Interviewer: The target is a DUF3291 domain-containing protein from Streptomyces, possibly just one domain of it: MPTLGWITPNPAPPHQQVFVMASRFELKSLSDVPKFLIKSLSSWSQVKKARGAYGASLIAQPFKRVFYTLSAWEDRSTLYAYAKADPHGEAMRAMRPACRRSTFVYWEADSAQLPISWDEAKRRLDAKAREDAAPGDRAA

The binder is a nanobody of 116 residues, which starts as: QVQLQESGGGLVQPGGSLRLSCAASGDISSIQSMGWYRQSPGKQRELVATIFVTGLTLHVYSVKGRFTISRENAKNAWYLQMNSLKPEDTGVYYCHAIDTRLRDSWGQGTQVTVSS

Where do they meet?

Designer: On a helical surface of the target, where P34, L37 and I38 form a hydrophobic patch beside the charged K35. Numbering runs sequentially along each chain, with no antibody scheme. The structures and all effects on binding are computed, not measured.

The binder's CDR1 residues Q32 and S33 rest on target I38. In CDR2, T50, F52 and L58 together cover target P34, L37, I38, L41 and P62. In CDR3, I98 lies over the patch, L102 meets target K39, and D104 forms a salt bridge with target K35. From the framework, Y37 and R45 hydrogen-bond to target S31, while Y37 and L47 touch target P34.

Interviewer: What does I to A at binder position 98 do?

Designer: The modelled interface improves, making this the best design so far. I98 touches target P34, K35 and I38, whereas alanine keeps only K35, and binder L102 gains a contact with I38. The smaller side chain may let CDR3 settle more comfortably against the helix.

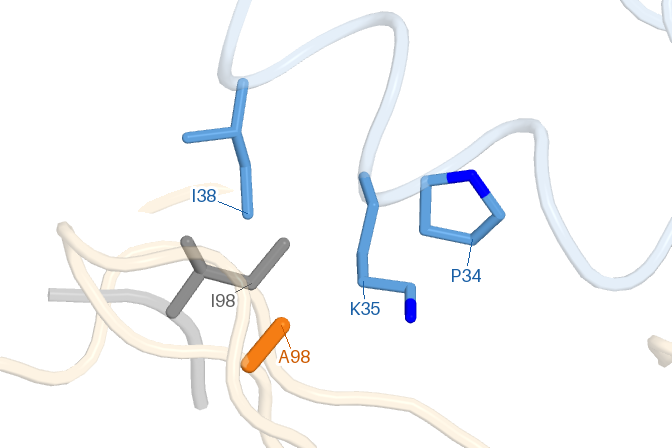
I to A at position 98, with the old side chain gray, the new one orange, and target P34, K35 and I38 blue. Only one of the repeated predictions is pictured each time, with dashes for its possible hydrogen bonds; only those that persist from model to model count as bonds in the text.

Interviewer: With A98 in place, what about S to A at position 33, F to L at 52 and T to P at 54?

Designer: That mutant scores below the best design so far and is dropped. Beforehand, binder S33 meets target I38, F52 covers P34, L37 and I38, and T54 grazes L41. The mutant has no reliable placement, so its contacts cannot show which mutation is responsible.

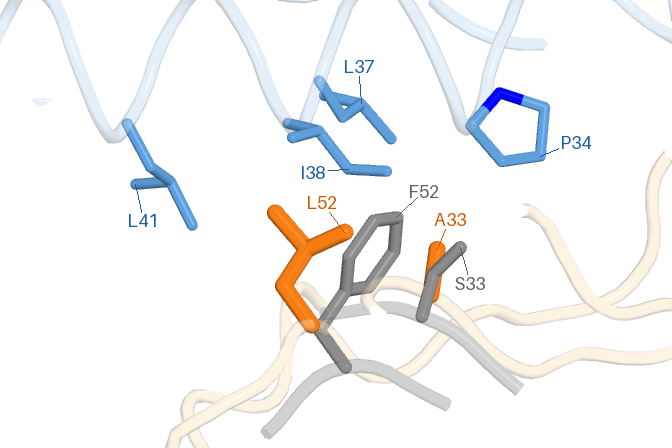
F to L at position 52 and S to A at 33, with target P34, L37, I38 and L41.

Interviewer: And F to N at position 52, L to M at 58 and H to T at 59?

Designer: It ranks far lower. These CDR2 positions face largely nonpolar surface: F52 on the central patch, L58 on target L37 and P62, and H59 just brushing target F63. A polar asparagine may suit that poorly, but with three mutations and no trustworthy pose, this is conjecture.

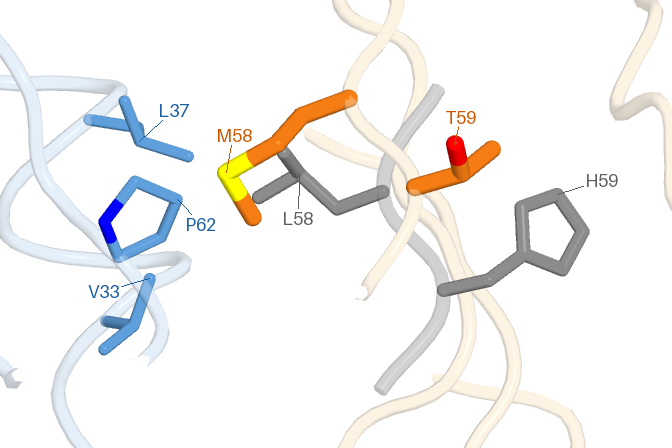
L to M at position 58 and H to T at 59, with target V33, L37 and P62.

Interviewer: How does L to D at position 58 fare alone?

Designer: It is predicted to bind much more weakly. Leucine lies against target L37 and P62, and the aspartate mutant cannot be placed with confidence. Burying a carboxylate there would probably cost it its water without offering a polar partner in return.

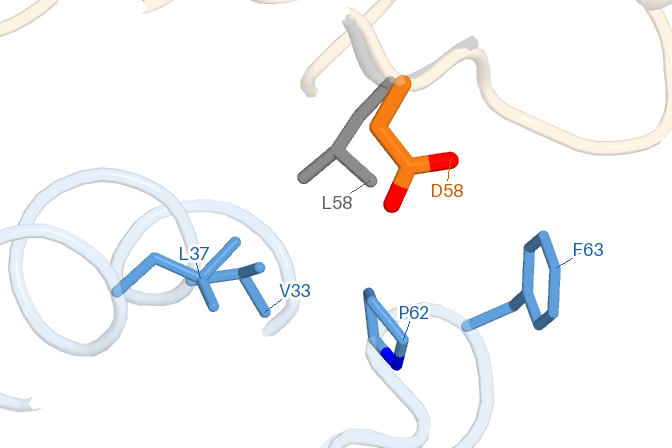
L to D at position 58, overlaid on the earlier pose, with target V33, L37, P62 and F63.

Interviewer: What about D to G at position 104?

Designer: The modelled interface deteriorates sharply. Binder D104 both leans on target K35 and pairs with its charge. Glycine has no side chain for either job, and the binding mode becomes uncertain, which suggests that the salt bridge anchors CDR3.

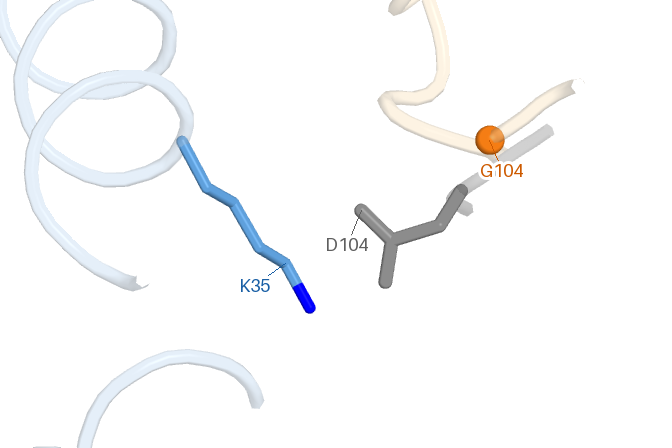
D to G at position 104, with target K35.

Interviewer: And D to I at position 99?

Designer: It is computed to be strongly unfavorable. Binder D99 only skims target I38, and the mutant gives no dependable pose, so contacts do not explain this. The aspartate might help hold CDR3 in shape.

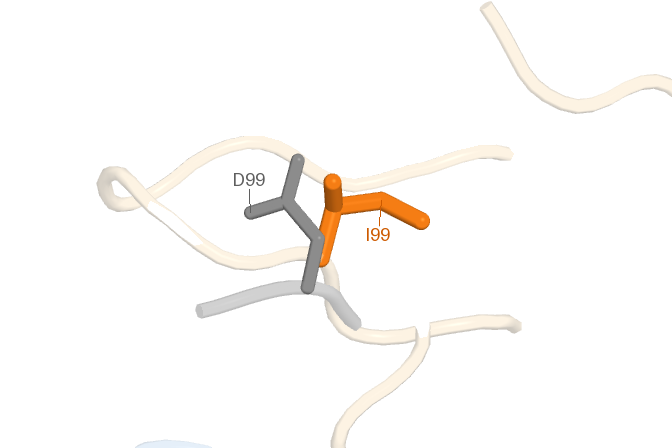
D to I at position 99, overlaid on the earlier pose, with no target residue near enough to draw.

Interviewer: Suppose we combine T to L at position 50, L to H at 102 and D to L at 104?

Designer: That scores far below the best design so far, which still carries only A98. In that design, binder T50 touches target P34, L102 sits among K35, I38 and M95, and D104 pairs with K35. The mutant's placement is unresolved. Losing the acid could be enough, though added bulk at 50 or a more polar ring at 102 may contribute.

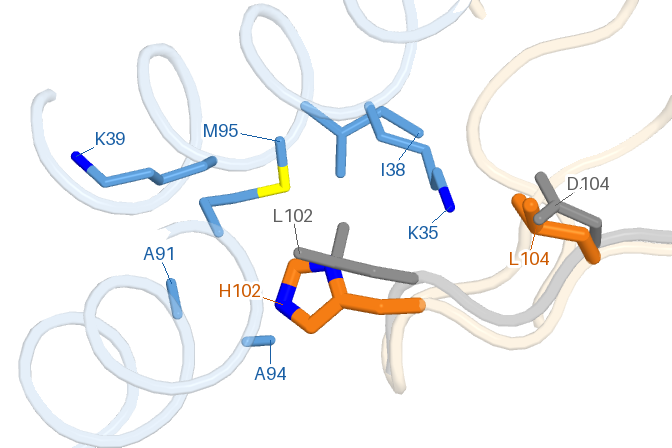
L to H at position 102 and D to L at 104, overlaid on the earlier pose, with target K35, I38, K39, A91, A94 and M95.

Interviewer: What about F to L at position 52, L to K at 56 and L to M at 58?

Designer: This mutant is predicted to bind much more tightly, and all three mutations carry forward with A98. Binder L52 keeps target L37 but gives up the ring's contacts with P34 and I38. M58 keeps target P62 and trades L37 for V33 and F63. Position 56 makes no consistent contact as either residue.

Flexible, unbranched methionine may follow this hydrophobic surface better, with the smaller L52 leaving it room, but no single mutation can take the credit. L52 and M58 each also appear in an earlier mutant that ranks lower, so the accompanying mutations matter.

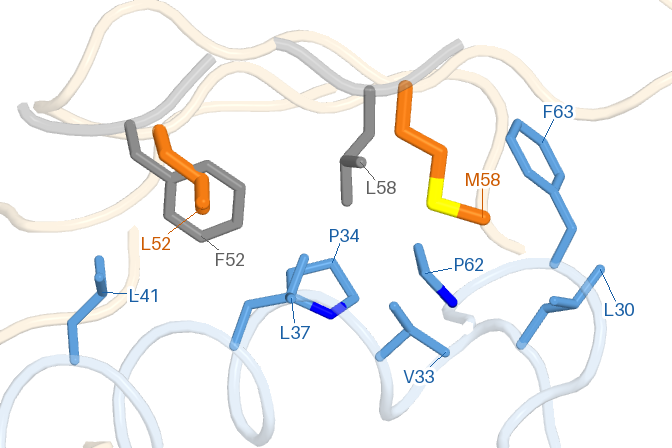
L to M at position 58 and F to L at 52, with target L30, V33, P34, L37, L41, P62 and F63.

Interviewer: What happens with R to S at position 101?

Designer: It ranks lower, so arginine stays. From CDR3, R101 makes a salt bridge with target E90, whereas serine has no lasting contact. Short and neutral, it presumably cannot replace that charge pair.

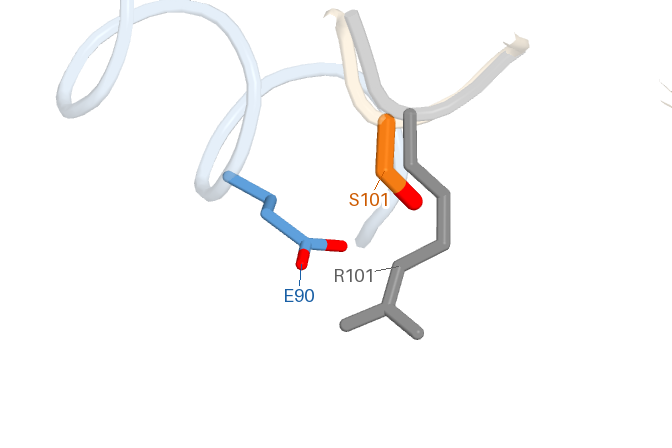
R to S at position 101, with target E90.

Interviewer: And D to L at position 104 by itself?

Designer: That is computed to be highly unfavorable. Leucine cannot reproduce the salt bridge to target K35, and no clear pose emerges. Since glycine and leucine both fare badly, the negative charge is probably what this position contributes.

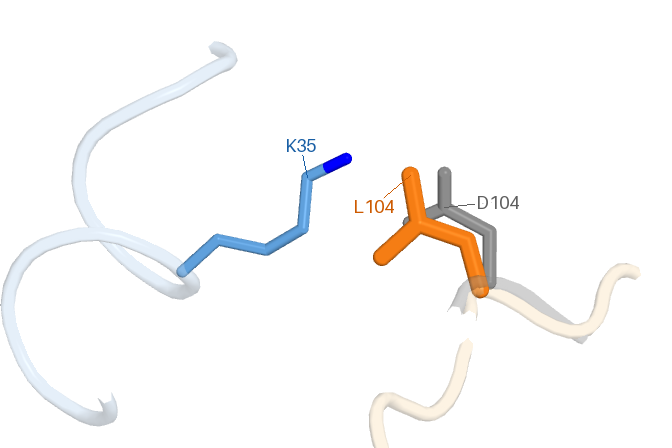
D to L at position 104, overlaid on the earlier pose, with target K35.

Interviewer: How about A to Y at position 98?

Designer: The modelled interface deteriorates greatly. Tyrosine reaches target P34 and I38 in addition to alanine's K35, but binder D104 loses both its packing and its salt bridge with K35. The ring seems to gain its contacts by disrupting a more valuable one.

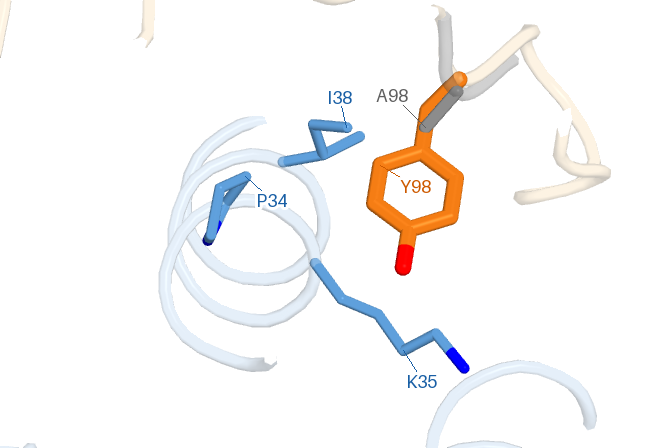
A to Y at position 98, with target P34, K35 and I38.

Interviewer: What of Q to R at position 32, S to A at 33 and T to P at 54?

Designer: The mutant ranks far lower. Binder Q32 and S33 lie on target I38, and T54 lightly touches L41, but the arrangement after mutation is too uncertain to read. It shares A33 and P54 with an earlier unfavorable mutant, without separating their effects.

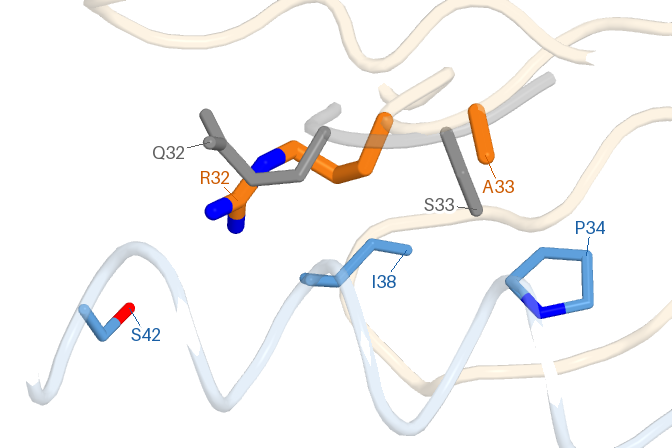
S to A at position 33 and Q to R at 32, with target P34, I38 and S42.

Interviewer: And A to L at position 98?

Designer: It scores below the best design so far, so alanine remains. Leucine adds target P34 to the K35 contact, and binder L52 picks up target I38, but D104 stops packing against K35, although their salt bridge survives. Alanine outranks isoleucine, tyrosine and leucine here, which points to limited room beside that lysine.

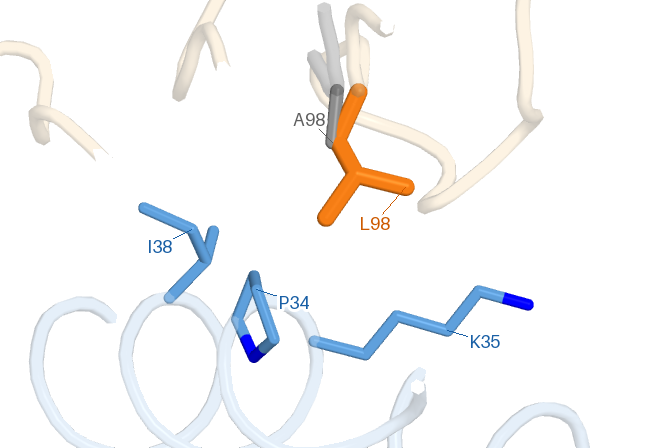
A to L at position 98, with target P34, K35 and I38.

Interviewer: What about Q to R at position 32, S to A at 33 and V to T at 53?

Designer: The mutant ranks higher and becomes the best design so far. Binder R32 and A33 rest on target I38 as their predecessors do, and position 53 has no regular contact before or after. Binder R101 now also packs against its salt-bridge partner, target E90. The benefit may be indirect, and it cannot be assigned to one mutation. The earlier mutant with R32 and A33 has P54 and lacks T53, which casts suspicion on the proline.

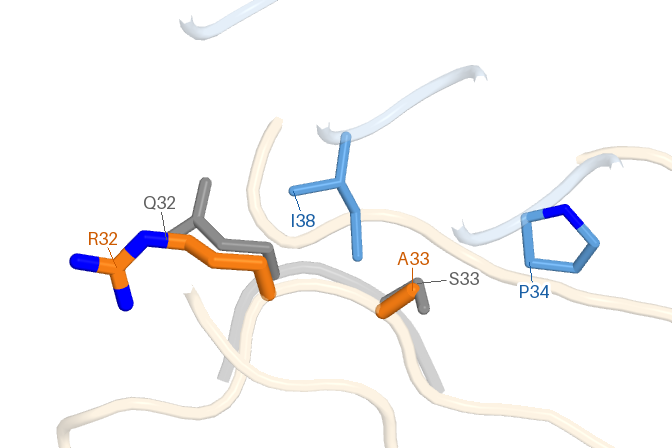
S to A at position 33 and Q to R at 32, with target P34 and I38.

Interviewer: From there, what do M to L at position 34, T to P at 54 and R to D at 103 do?

Designer: Predicted binding is much weaker. Binder M34 and R103 have no stable contact with the target, T54 only grazes target L41, and the mutant has no convincing pose. Lost contacts explain little, so altered loop shape or the charge reversal might be involved.

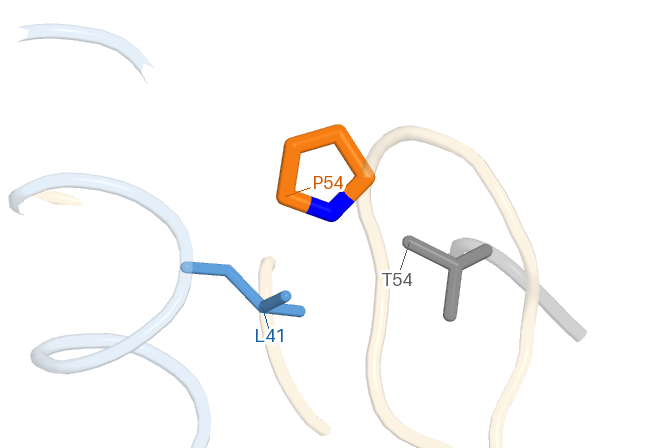
T to P at position 54, overlaid on the earlier pose, with target L41.

Interviewer: And T to P at position 54, L to F at 102 and R to D at 103?

Designer: It scores far below the best design so far. Binder L102 by now nestles among target K35, I38, A91, A94 and M95, where phenylalanine might be too bulky. But the mutant's position is uncertain, and its other two mutations also occur in the previous mutant, so F102 cannot be singled out.

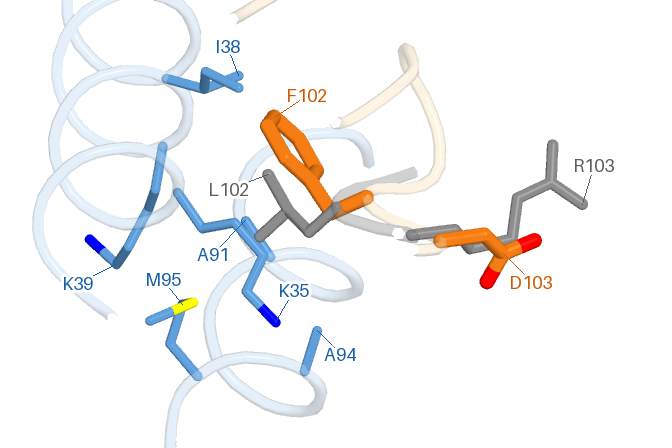
L to F at position 102 and R to D at 103, overlaid on the earlier pose, with target K35, I38, K39, A91, A94 and M95.

Interviewer: What does T to P at position 54 do alone?

Designer: The modelled interface deteriorates severely, and threonine is kept. The faint contact with target L41 fades and the binder shifts. Its V60, S62 and L102 gain contacts with target P62, F63 and K39, respectively. However, Y37 loses its hydrogen bond to the backbone of target S31, and M58 leaves target V33 and P62.

Proline restricts the backbone and lacks an amide hydrogen, so it may reshape CDR2. That would fit with every mutant containing P54 ranking lower.

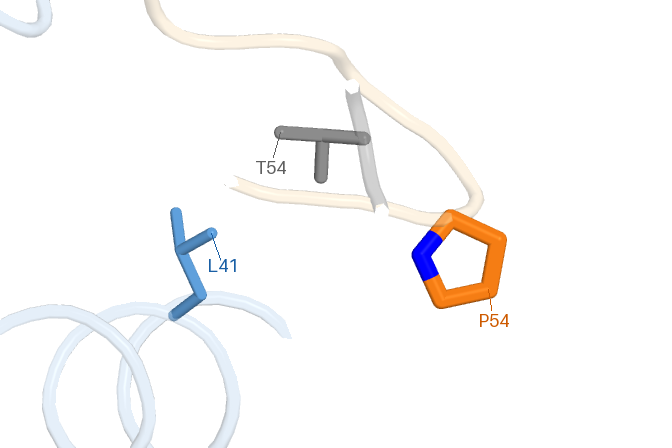
T to P at position 54, with target L41.

Interviewer: Which design ranks highest overall?

Designer: The one carrying R32, A33, L52, T53, K56, M58 and A98: QVQLQESGGGLVQPGGSLRLSCAASGDISSIRAMGWYRQSPGKQRELVATILTTGKTMHVYSVKGRFTISRENAKNAWYLQMNSLKPEDTGVYYCHAADTRLRDSWGQGTQVTVSS

It scores far above the starting design, and its predicted interface is moderately confident.

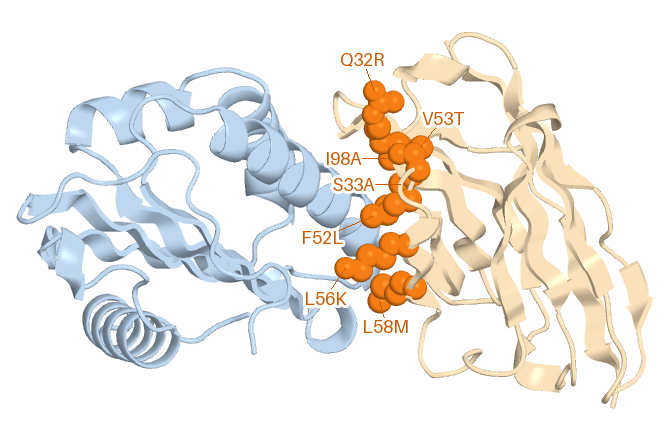
The whole final complex, with the target pale blue, the binder pale orange, and side chains that differ from the start as orange spheres.

Interviewer: So what does this target want from a binder?

Designer: The predictions favor hydrophobic coverage supported by charge pairs: an acid at binder position 104 for target K35, and arginine at 101 for target E90. They favor a small residue at 98, even though larger ones touch more of the target.

The preferred packing puts binder L52 on target L37, M58 on V33, P62 and F63, and R32 and A33 on I38, though these mutations are supported only in groups. The retained binder residue L102 spans from target I38 to M95, while Y37, L47 and T50 hold the edge around target L30, S31 and P34.

The predictions argue against bulk at binder position 98, aspartate at 58 and losing either salt bridge. They also disfavor isoleucine at 99 and proline at 54, positions that hardly touch the target but may shape the loops that do.